How does a binder settle against a surface where carboxylates sit beside prolines and other nonpolar side chains? Covering a charge costs water contacts that need replacing, while a nonpolar patch calls for a partner of matching shape. This site on a DUF6907 domain-containing protein from Streptomyces poses both problems, across a glutamate-rich helical stretch, a set of strands and the loops nearby. The binder is a nanobody. The structures and binding effects described here may be plausible, but all are computed and none is measured.

Target sequence: MTETSLPRPECPQWCATDHEPEMPHAAEEGYLHVSAPYRVHLPSHPELDSDRQRDLTLDVVAMQRPGSAPEPARIELSLQGANSRTDESFAVIAGPLALDQALDQLRQAAAALETWRGLLESRPRGD

Starting nanobody: QVQLVESGGGLVQPGRSLRLSCAASGYTFSKFAMAWYRQAPGKQRELVASISSRGTTSYADSVKGRFTISRDNGKNTVYLQMNSLKPEDTAVYYCNVGGRDYWGQGTQVTVSS

Co-folded model of the target and the binder:
């Protein structure tokens, strides 16, 4: 009788994870709470990018260690493709300061894309 | 959109082997535990094997020593190697990835002489 009785997963309201597959491991590893994902669907080019699913996925994650309440939530950004590599988690946003910094950078990136709009307009080729 | 594609089932004689695969797309795979379930006619779906995000495995007593679960996060795929198959292993096999209540059609395994 050495196994500590674990509380069940203490799901935050945003958790969309079915923890049944984790239960056999919970005494050693706890639970990972994961929200429903938000996917940024970026268009693909039929010749330059043949992968069908080039999504940037955002979700909220909180670790619940064995015997503990869930830890503070973080946002994880991941890339997903049909032939994606092993580094699925690409960036982590923990805390409101990091979120403000990430939002500022994303706003600047959007502005940069907009300034480049004219460079992408089709030009008549020397027909 | 999340898609799960189970494959590798078939009709085999007792004592033979099969390898099941479950490929997932549209989904971040490495943070989740993965599991194989099976459902025989007239029975409830049962957990056969699970593998944690850290690679730790767990098995139902009825398959220990015969089945091996593994994962390849680079291919978003979980496998079930089934050796020394018995008629009692006959069922539809389903994978679960990401801890979601999402079930495909499964893959039929039939062990019959």
């Amino acid at each position: 009788m050495t196994e500590t009785s674990l509380p069940r997963p203490e799901c935050p309201q945003w958790c969309a994870t079915d923890h049944e597959p984790e239960m056999p491991h919970a005494a050693e590893e706890g639970y990972l709470h994961v929200s429903a994902p938000y996917r940024v669907h970026l268009p693909s080019h039929p010749e330059l990018d043949s992968d069908r699913q080039r999504d940037l996925t955002l979700d909220v994650v909180a670790m619940q260690r064995p015997g503990s309440a869930p830890e503070p939530a973080r946002i994880e950004l991941s890339l997903q493709g049909a032939n994606s590599r092993t580094d699925e988690s690409f960036a982590v946003i923990a805390g409101p300061l990091a979120l403000d910094q990430a939002l500022d950078q994303l706003r600047q990136a959007a502005a940069a894309l907009e300034t480049w709009r004219g460079l992408l307009e089709s030009r008549p080729r020397g027909d | 959109q999340v898609q799960l594609v189970e494959s590798g089932g078939g009709l085999v004689q007792p004592g033979r082997s099969l390898r099941l695969s479950c490929a997932a797309s549209g989904y971040t795979f490495s943070k989740f535990a993965m599991a194989w379930y099976r459902q025989a006619p007239g029975k409830q779906r049962e957990l056969v094997a699970s593998i944690s995000s850290r690679g730790t495995t767990s098995y139902a007593d009825s398959v220990k020593g015969r089945f091996t679960i593994s994962r390849d996060n680079g291919k978003n795929t979980v496998y079930l190697q089934m050796n020394s198959l018995k008629p009692e292993d006959t069922a539809v096999y389903y994978c679960n990835v990401g801890g979601r209540d999402y079930w495909g059609q499964g893959t039929q395994v039939t062990v019959s002489s």

Numbering runs sequentially along each chain, with no antibody scheme applied. Mutations are always in the binder, and each step is built on and compared with the template, the best design so far.

At the start, CDR1 lies along the target's strands and reaches its helical P21 and E22. CDR2 meets target H25 and E29, and CDR3 contacts the loops at target D18 and S35.

Step 1, S50N, underperforms the template in silico by a wide margin. In CDR2, S50 hydrogen-bonds to target H25, whereas the mutant has no reliable pose. Asparagine can also hydrogen-bond, so the likely difficulty is its greater size and different geometry.

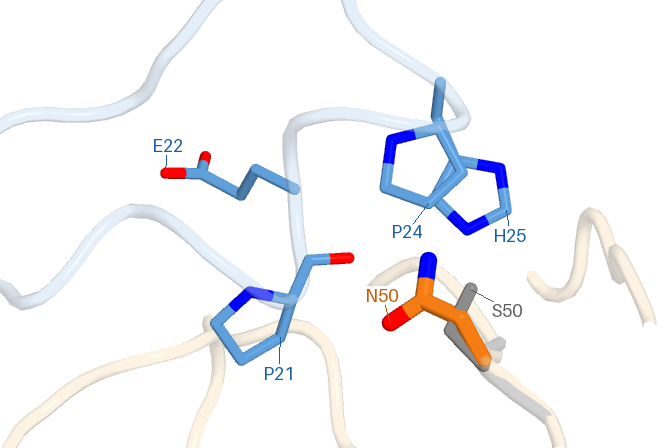
S50N overlaid on the template's pose near target P21, E22, P24 and H25, with the old side chain gray, the new one orange and target residues blue. The close-ups each come from a single predicted structure, whose polar contacts are dashed; some don't hold up in repeat predictions, and the text doesn't count them.

Step 2 tries K31M/S50N, which also falls far short in silico. K31 in CDR1 rests on target L32 and V34 and forms salt bridges with D59 and E76, which uncharged methionine cannot do. No dependable pose emerges, but S50N does that alone, so methionine's own effect is hidden.

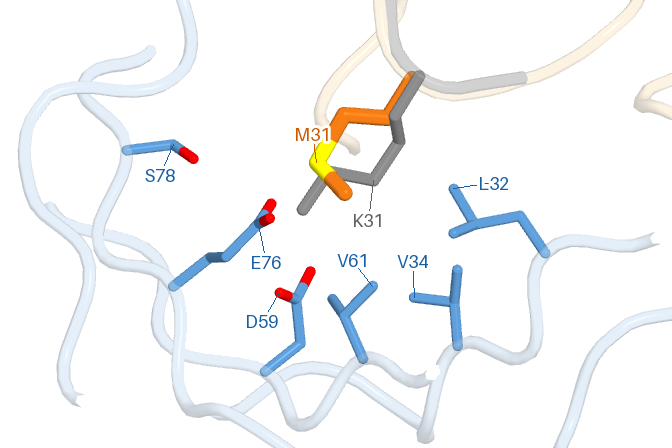
K31M overlaid on the template's pose among target L32, V34, D59 and E76.

In step 3, T28S/S52H underperforms heavily, leaving the binder's placement uncertain. T28 hydrogen-bonds to target Q80 through its backbone, which serine retains. S52 sits against target H25 and hydrogen-bonds to E29, where a histidine ring may be too large, though the mutations are not tested apart.

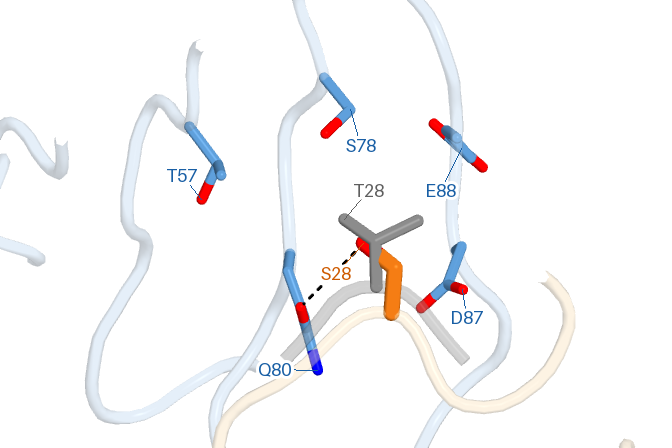
T28S beside target T57, S78, Q80 and D87.

Y27S/A35I/G99Y, step 4, does much worse than the template in silico. Binder Y27 and G99 make backbone hydrogen bonds to target Q80 and D18 respectively, and A35 touches target P21. The mutant removes one ring and adds bulk elsewhere, and without a credible pose the cause cannot be traced.

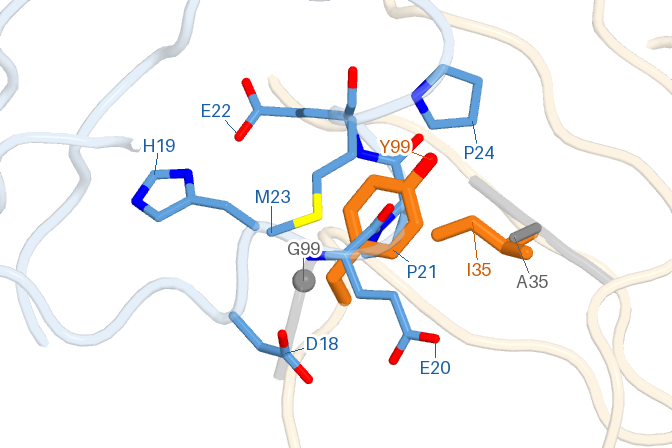
G99Y and A35I overlaid on the template's pose near target D18, E20, P21 and E22.

Step 5 makes K31F alone, and it underperforms severely, with no convincing pose. Phenylalanine might suit target L32 and V34, but it offers nothing to D59 and E76. Lysine probably fits because it supplies both a hydrocarbon stem and a charged tip.

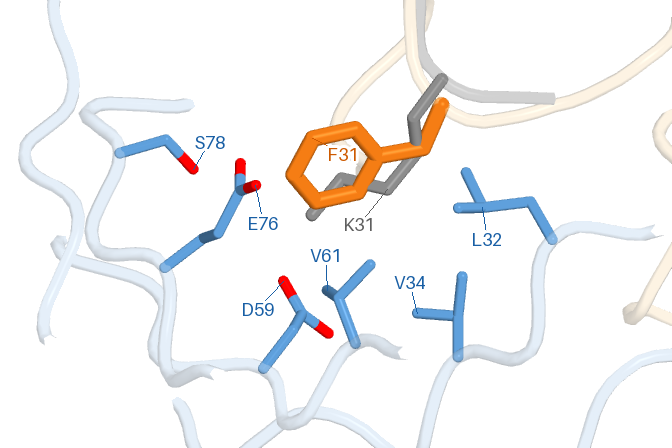
K31F among target L32, V34, D59 and E76.

With R54Y/T56R in step 6, the design again trails far behind in silico. R54 lies against target E29, and T56 hydrogen-bonds to it. No clear pose forms even though CDR2 keeps its net charge, which suggests that shape and placement matter beside this glutamate.

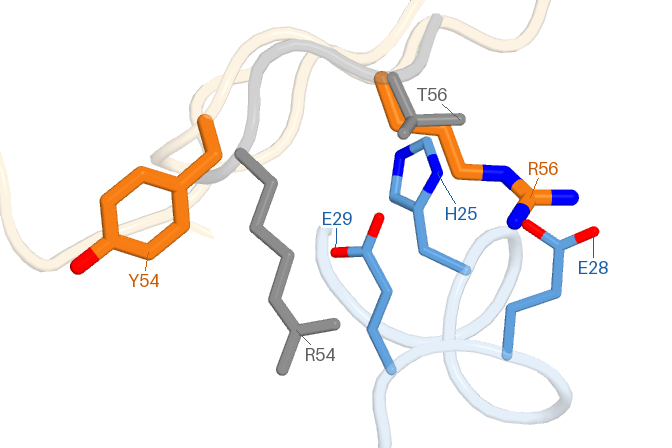
R54Y and T56R overlaid on the template's pose near target H25, E28 and E29.

Step 7, F29L/A33P, underperforms the template, and its pose is unresolved. Binder F29 has no consistent target contact but may support CDR1 from within. A33 fits against target P21 and E22, and proline would restrict its backbone and remove an amide hydrogen. Either mutation could be responsible.

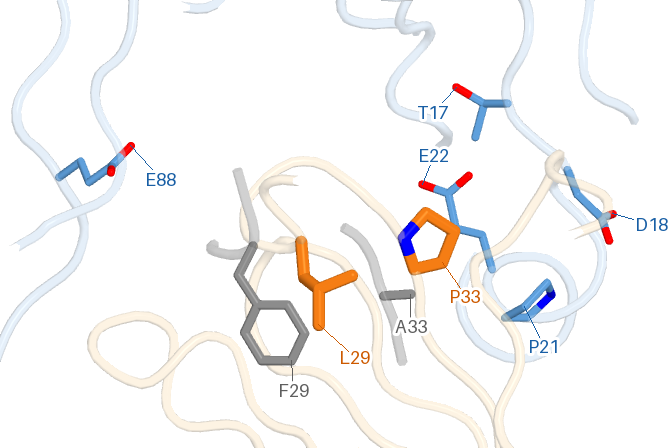
A33P and F29L with target D18, P21, E22 and E88.

A33L/T56H underperforms by a large margin in step 8, again without a trustworthy pose. Leucine needs more room than alanine against target P21 and E22, and histidine replaces the small hydroxyl-bearing side chain that bonds to target E29. Crowding is plausible at either position.

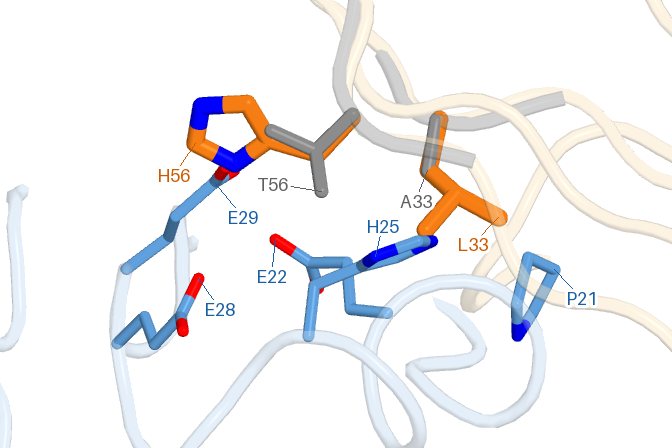
T56H and A33L overlaid on the template's pose near target P21, E22, H25 and E29.

Step 9, Y27I/T28V/T56S, outperforms the template in silico. I27 keeps the backbone hydrogen bond to target Q80, and S56 keeps the bond to target E29. V28 gives up threonine's backbone bond to Q80 and nestles against target T57 and S78, while binder S50 gains contact with target P21. Swapping a hydroxyl for a methyl may suit the strand surface, but the credit belongs to the set, which is carried forward as the new template.

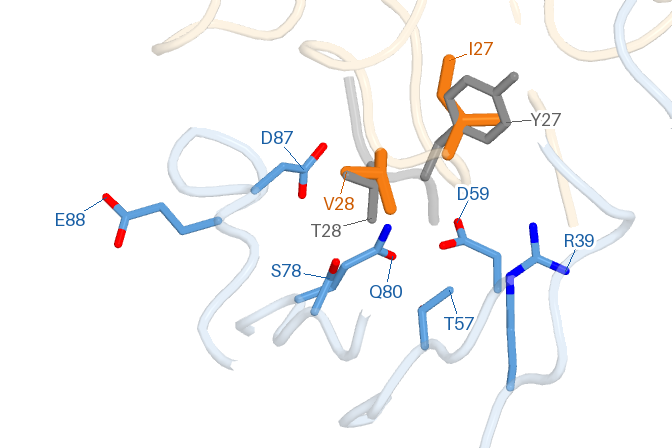
T28V and Y27I near target R39, T57, S78 and Q80.

In step 10, S58I underperforms this template. Serine touches target P24, and isoleucine extends that contact to H25, while binder R100 gains a backbone hydrogen bond to target A16. However, binder Y37 loses its hydrogen bond to target E20, and S50 loses contact with target P21. The larger side chain may shift the binder along the helix at a net cost.

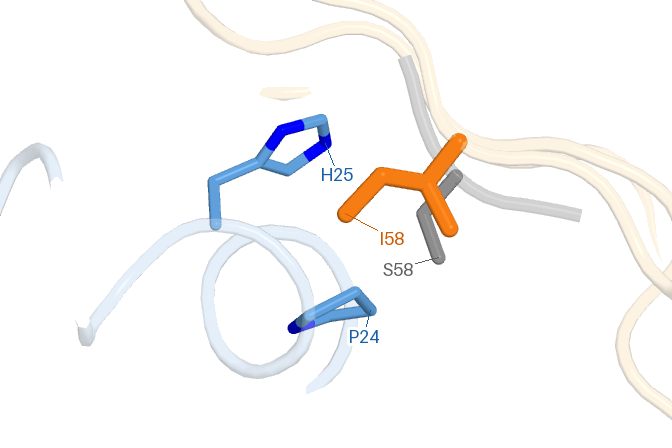
S58I beside target P24 and H25.

R54K/G99Y, step 11, outperforms in silico and becomes the template. K54 lies against target E29 as arginine did. G99 only grazes target A16 and D18, whereas tyrosine covers A16, A36 and P37, a nonpolar patch suited to a ring. Binder R100 gains the backbone bond to target A16, while Y37 leaves target E20 and S50 leaves P21. Neither mutation is isolated, but G99Y is evidently tolerable here despite its presence in step 4.

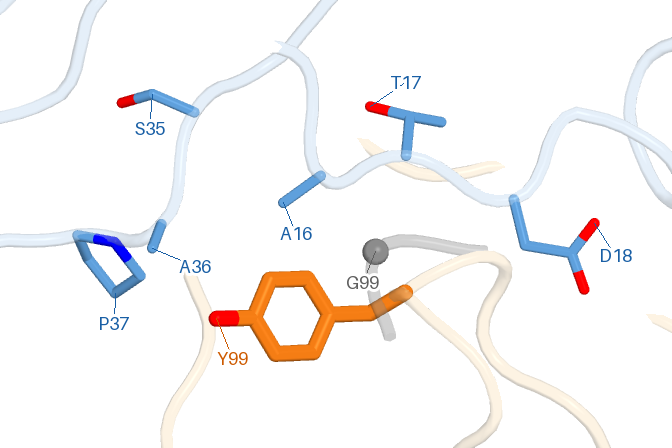
G99Y near target A16, D18, A36 and P37.

Step 12 introduces S50W/R100S and underperforms badly, with no settled pose. Tryptophan puts a large ring where serine bonds to target H25, and serine shortens the R100 side chain that rests on target A16. Step 1 makes position 50 the likelier culprit, without clearing R100S.

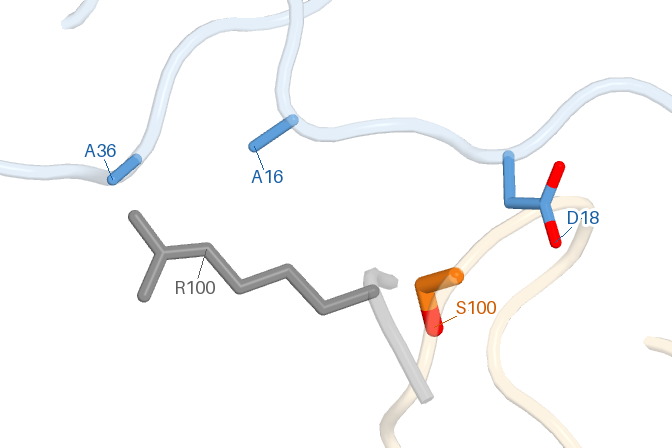
R100S near target A16, D18 and A36.

For G26D/S50L/S56G in step 13, the result is far below the template in silico, and the pose is undetermined. Binder G26 bonds to target R39 through its backbone, which aspartate may constrain. The other mutations remove the hydroxyls facing target H25 and E29, so several explanations compete.

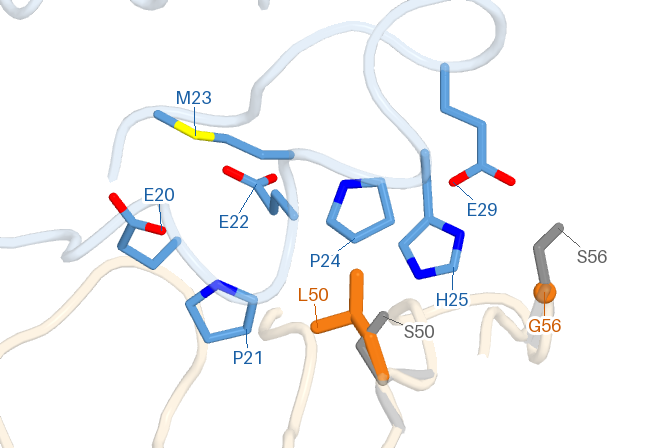
S50L and S56G overlaid on the template's pose near target P21, H25 and E29.

Step 14, Y99L, performs about level with the template, which is retained. Leucine keeps contact with target A16 but not A36 or P37. Meanwhile binder Y37 regains its hydrogen bond and packing with target E20, and S50 returns to P21. These contacts may offset one another, and the ring appears dispensable.

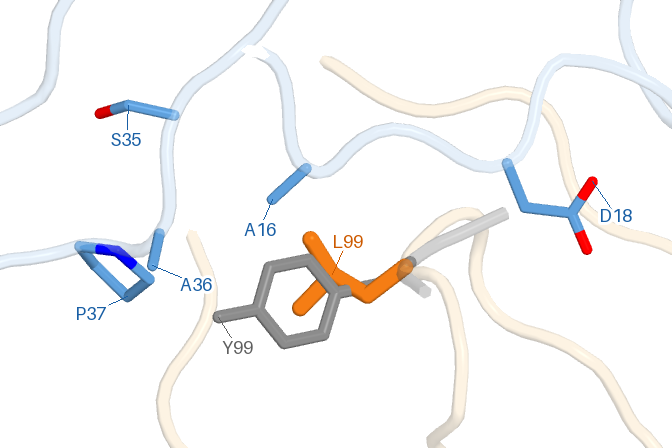
Y99L near target A16, A36 and P37.

V28T/K54R/Y99N underperforms greatly in step 15 and yields no reliable pose. The reversions give up valine's fit against target T57 and S78 and restore arginine beside E29. Asparagine puts a polar amide by target A16, A36 and P37. That mismatch may contribute, but its cost cannot be separated from the reversions.

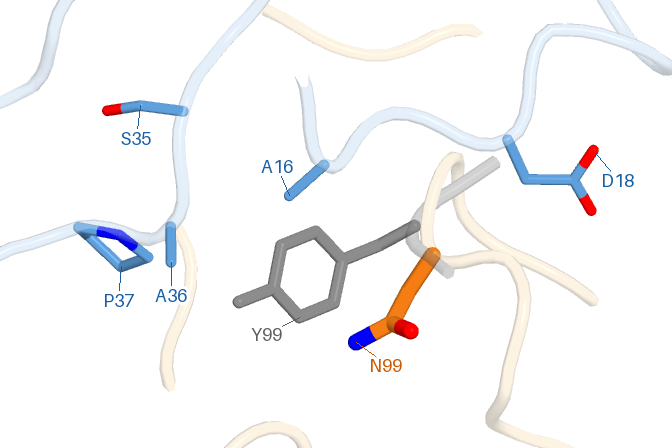
Y99N near target A16, D18, A36 and P37.

In step 16, A33P/G98F does far worse in silico, and the binder cannot be placed with confidence. G98 makes a backbone-to-backbone hydrogen bond with target D18, a close approach that phenylalanine could obstruct. Proline again replaces the alanine against target P21 and E22, so either mutation may be at fault.

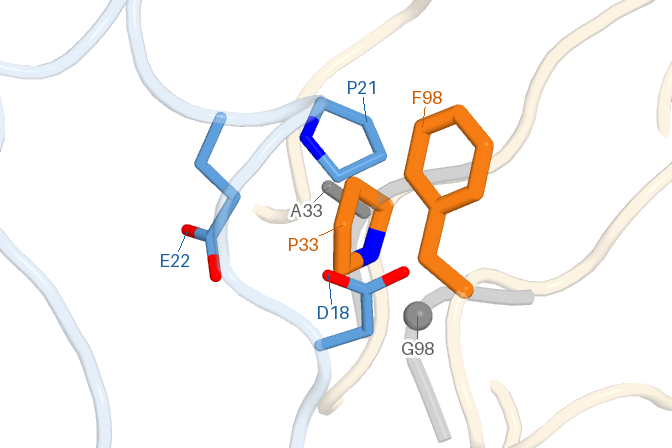
G98F and A33P near target D18, P21 and E22.

Step 17, A35L, underperforms the template by a wide margin. Leucine still touches target P21, and binder K31 and S56 gain contact with target L32 and H25 respectively. But A33 loses target E22, Y99 loses target P37, and R100 loses its backbone bond to target A16. The extra bulk seems to prop the surfaces apart, which would also fit A35I in step 4.

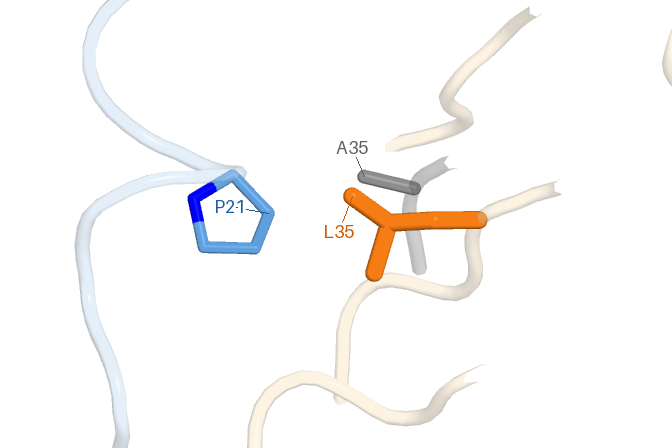
A35L against target P21.

I27V/Y99I, step 18, roughly matches the template in silico and is not kept. In this template I27 only brushes target R39 and Q80, while valine makes the backbone bond to Q80. I99 merely skims target A16 and D18, but binder Y37 and S50 recover their contacts with target E20 and P21. As in step 14, the interface seems to trade loop contacts for helix contacts.

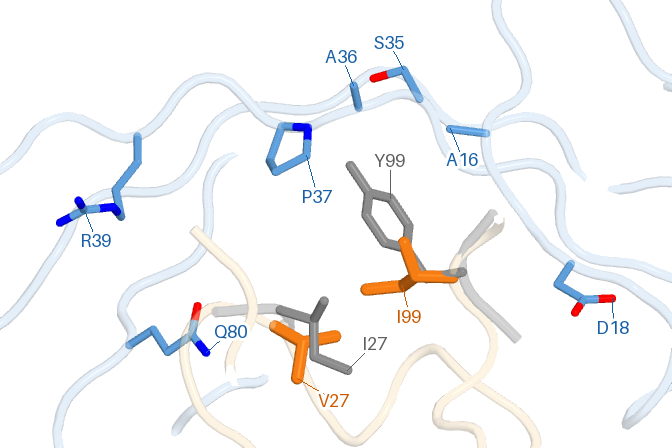
Y99I and I27V near target A16, A36, P37, R39 and Q80.

In step 19, N96K outperforms the template and replaces it. At the base of CDR3, asparagine hardly reaches target D18 and P21, while lysine forms a salt bridge with D18. Binder S50 also gains a hydrogen bond to the backbone of target P21, and S56 settles against H25. Lysine's reach and charge probably explain the gain from this single mutation.

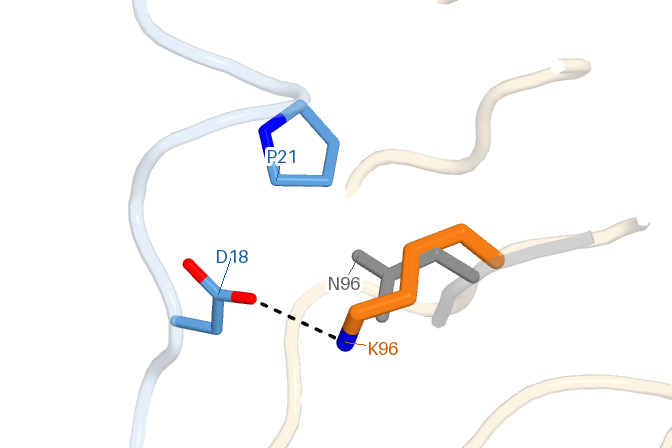
N96K near target D18 and P21.

The best design overall carries Y27I/T28V/R54K/T56S/N96K/G99Y. It far outperforms the start in silico, although its predicted interface is only moderately confident.

Final nanobody: QVQLVESGGGLVQPGRSLRLSCAASGIVFSKFAMAWYRQAPGKQRELVASISSKGSTSYADSVKGRFTISRDNGKNTVYLQMNSLKPEDTAVYYCKVGYRDYWGQGTQVTVSS

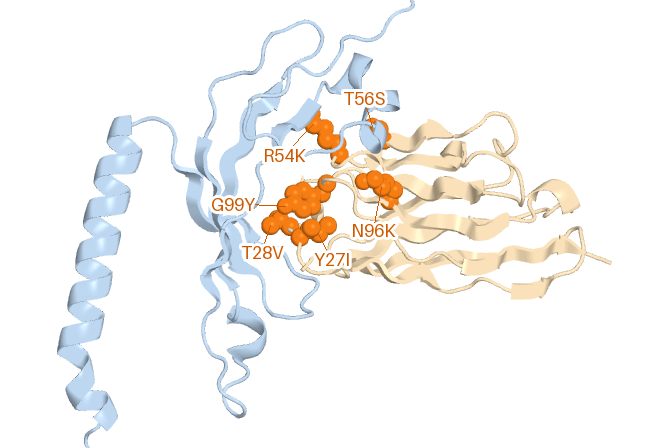
The final complex, with the target pale blue, the binder pale orange and side chains that differ from the start as orange spheres.

The predictions favor positive charges placed precisely against this target's acids: binder K31 at target D59 and E76, and K96 at target D18. Against the target's helix they favor small side chains, with alanine at binder positions 33 and 35 and serine at 50, 52, 56 and 58. Of these, S50 hydrogen-bonds to target H25, and S52 and S56 to target E29. The preference is clearest at 35, 50 and 58, where mutations were tested alone.

Nonpolar contact is accommodated at binder 28, where valine meets target T57, S78 and D87, and at 99, where tyrosine and leucine do about equally well. Backbone hydrogen bonds complete the modelled interface, from binder 26, 27, 29 and 30 to target R39, Q80 and D87, and from 98 and 100 to target D18 and A16. The predictions argue against adding bulk along the helix or exchanging K31 for an uncharged side chain, and, less certainly, against proline at 33 or a large residue at 98.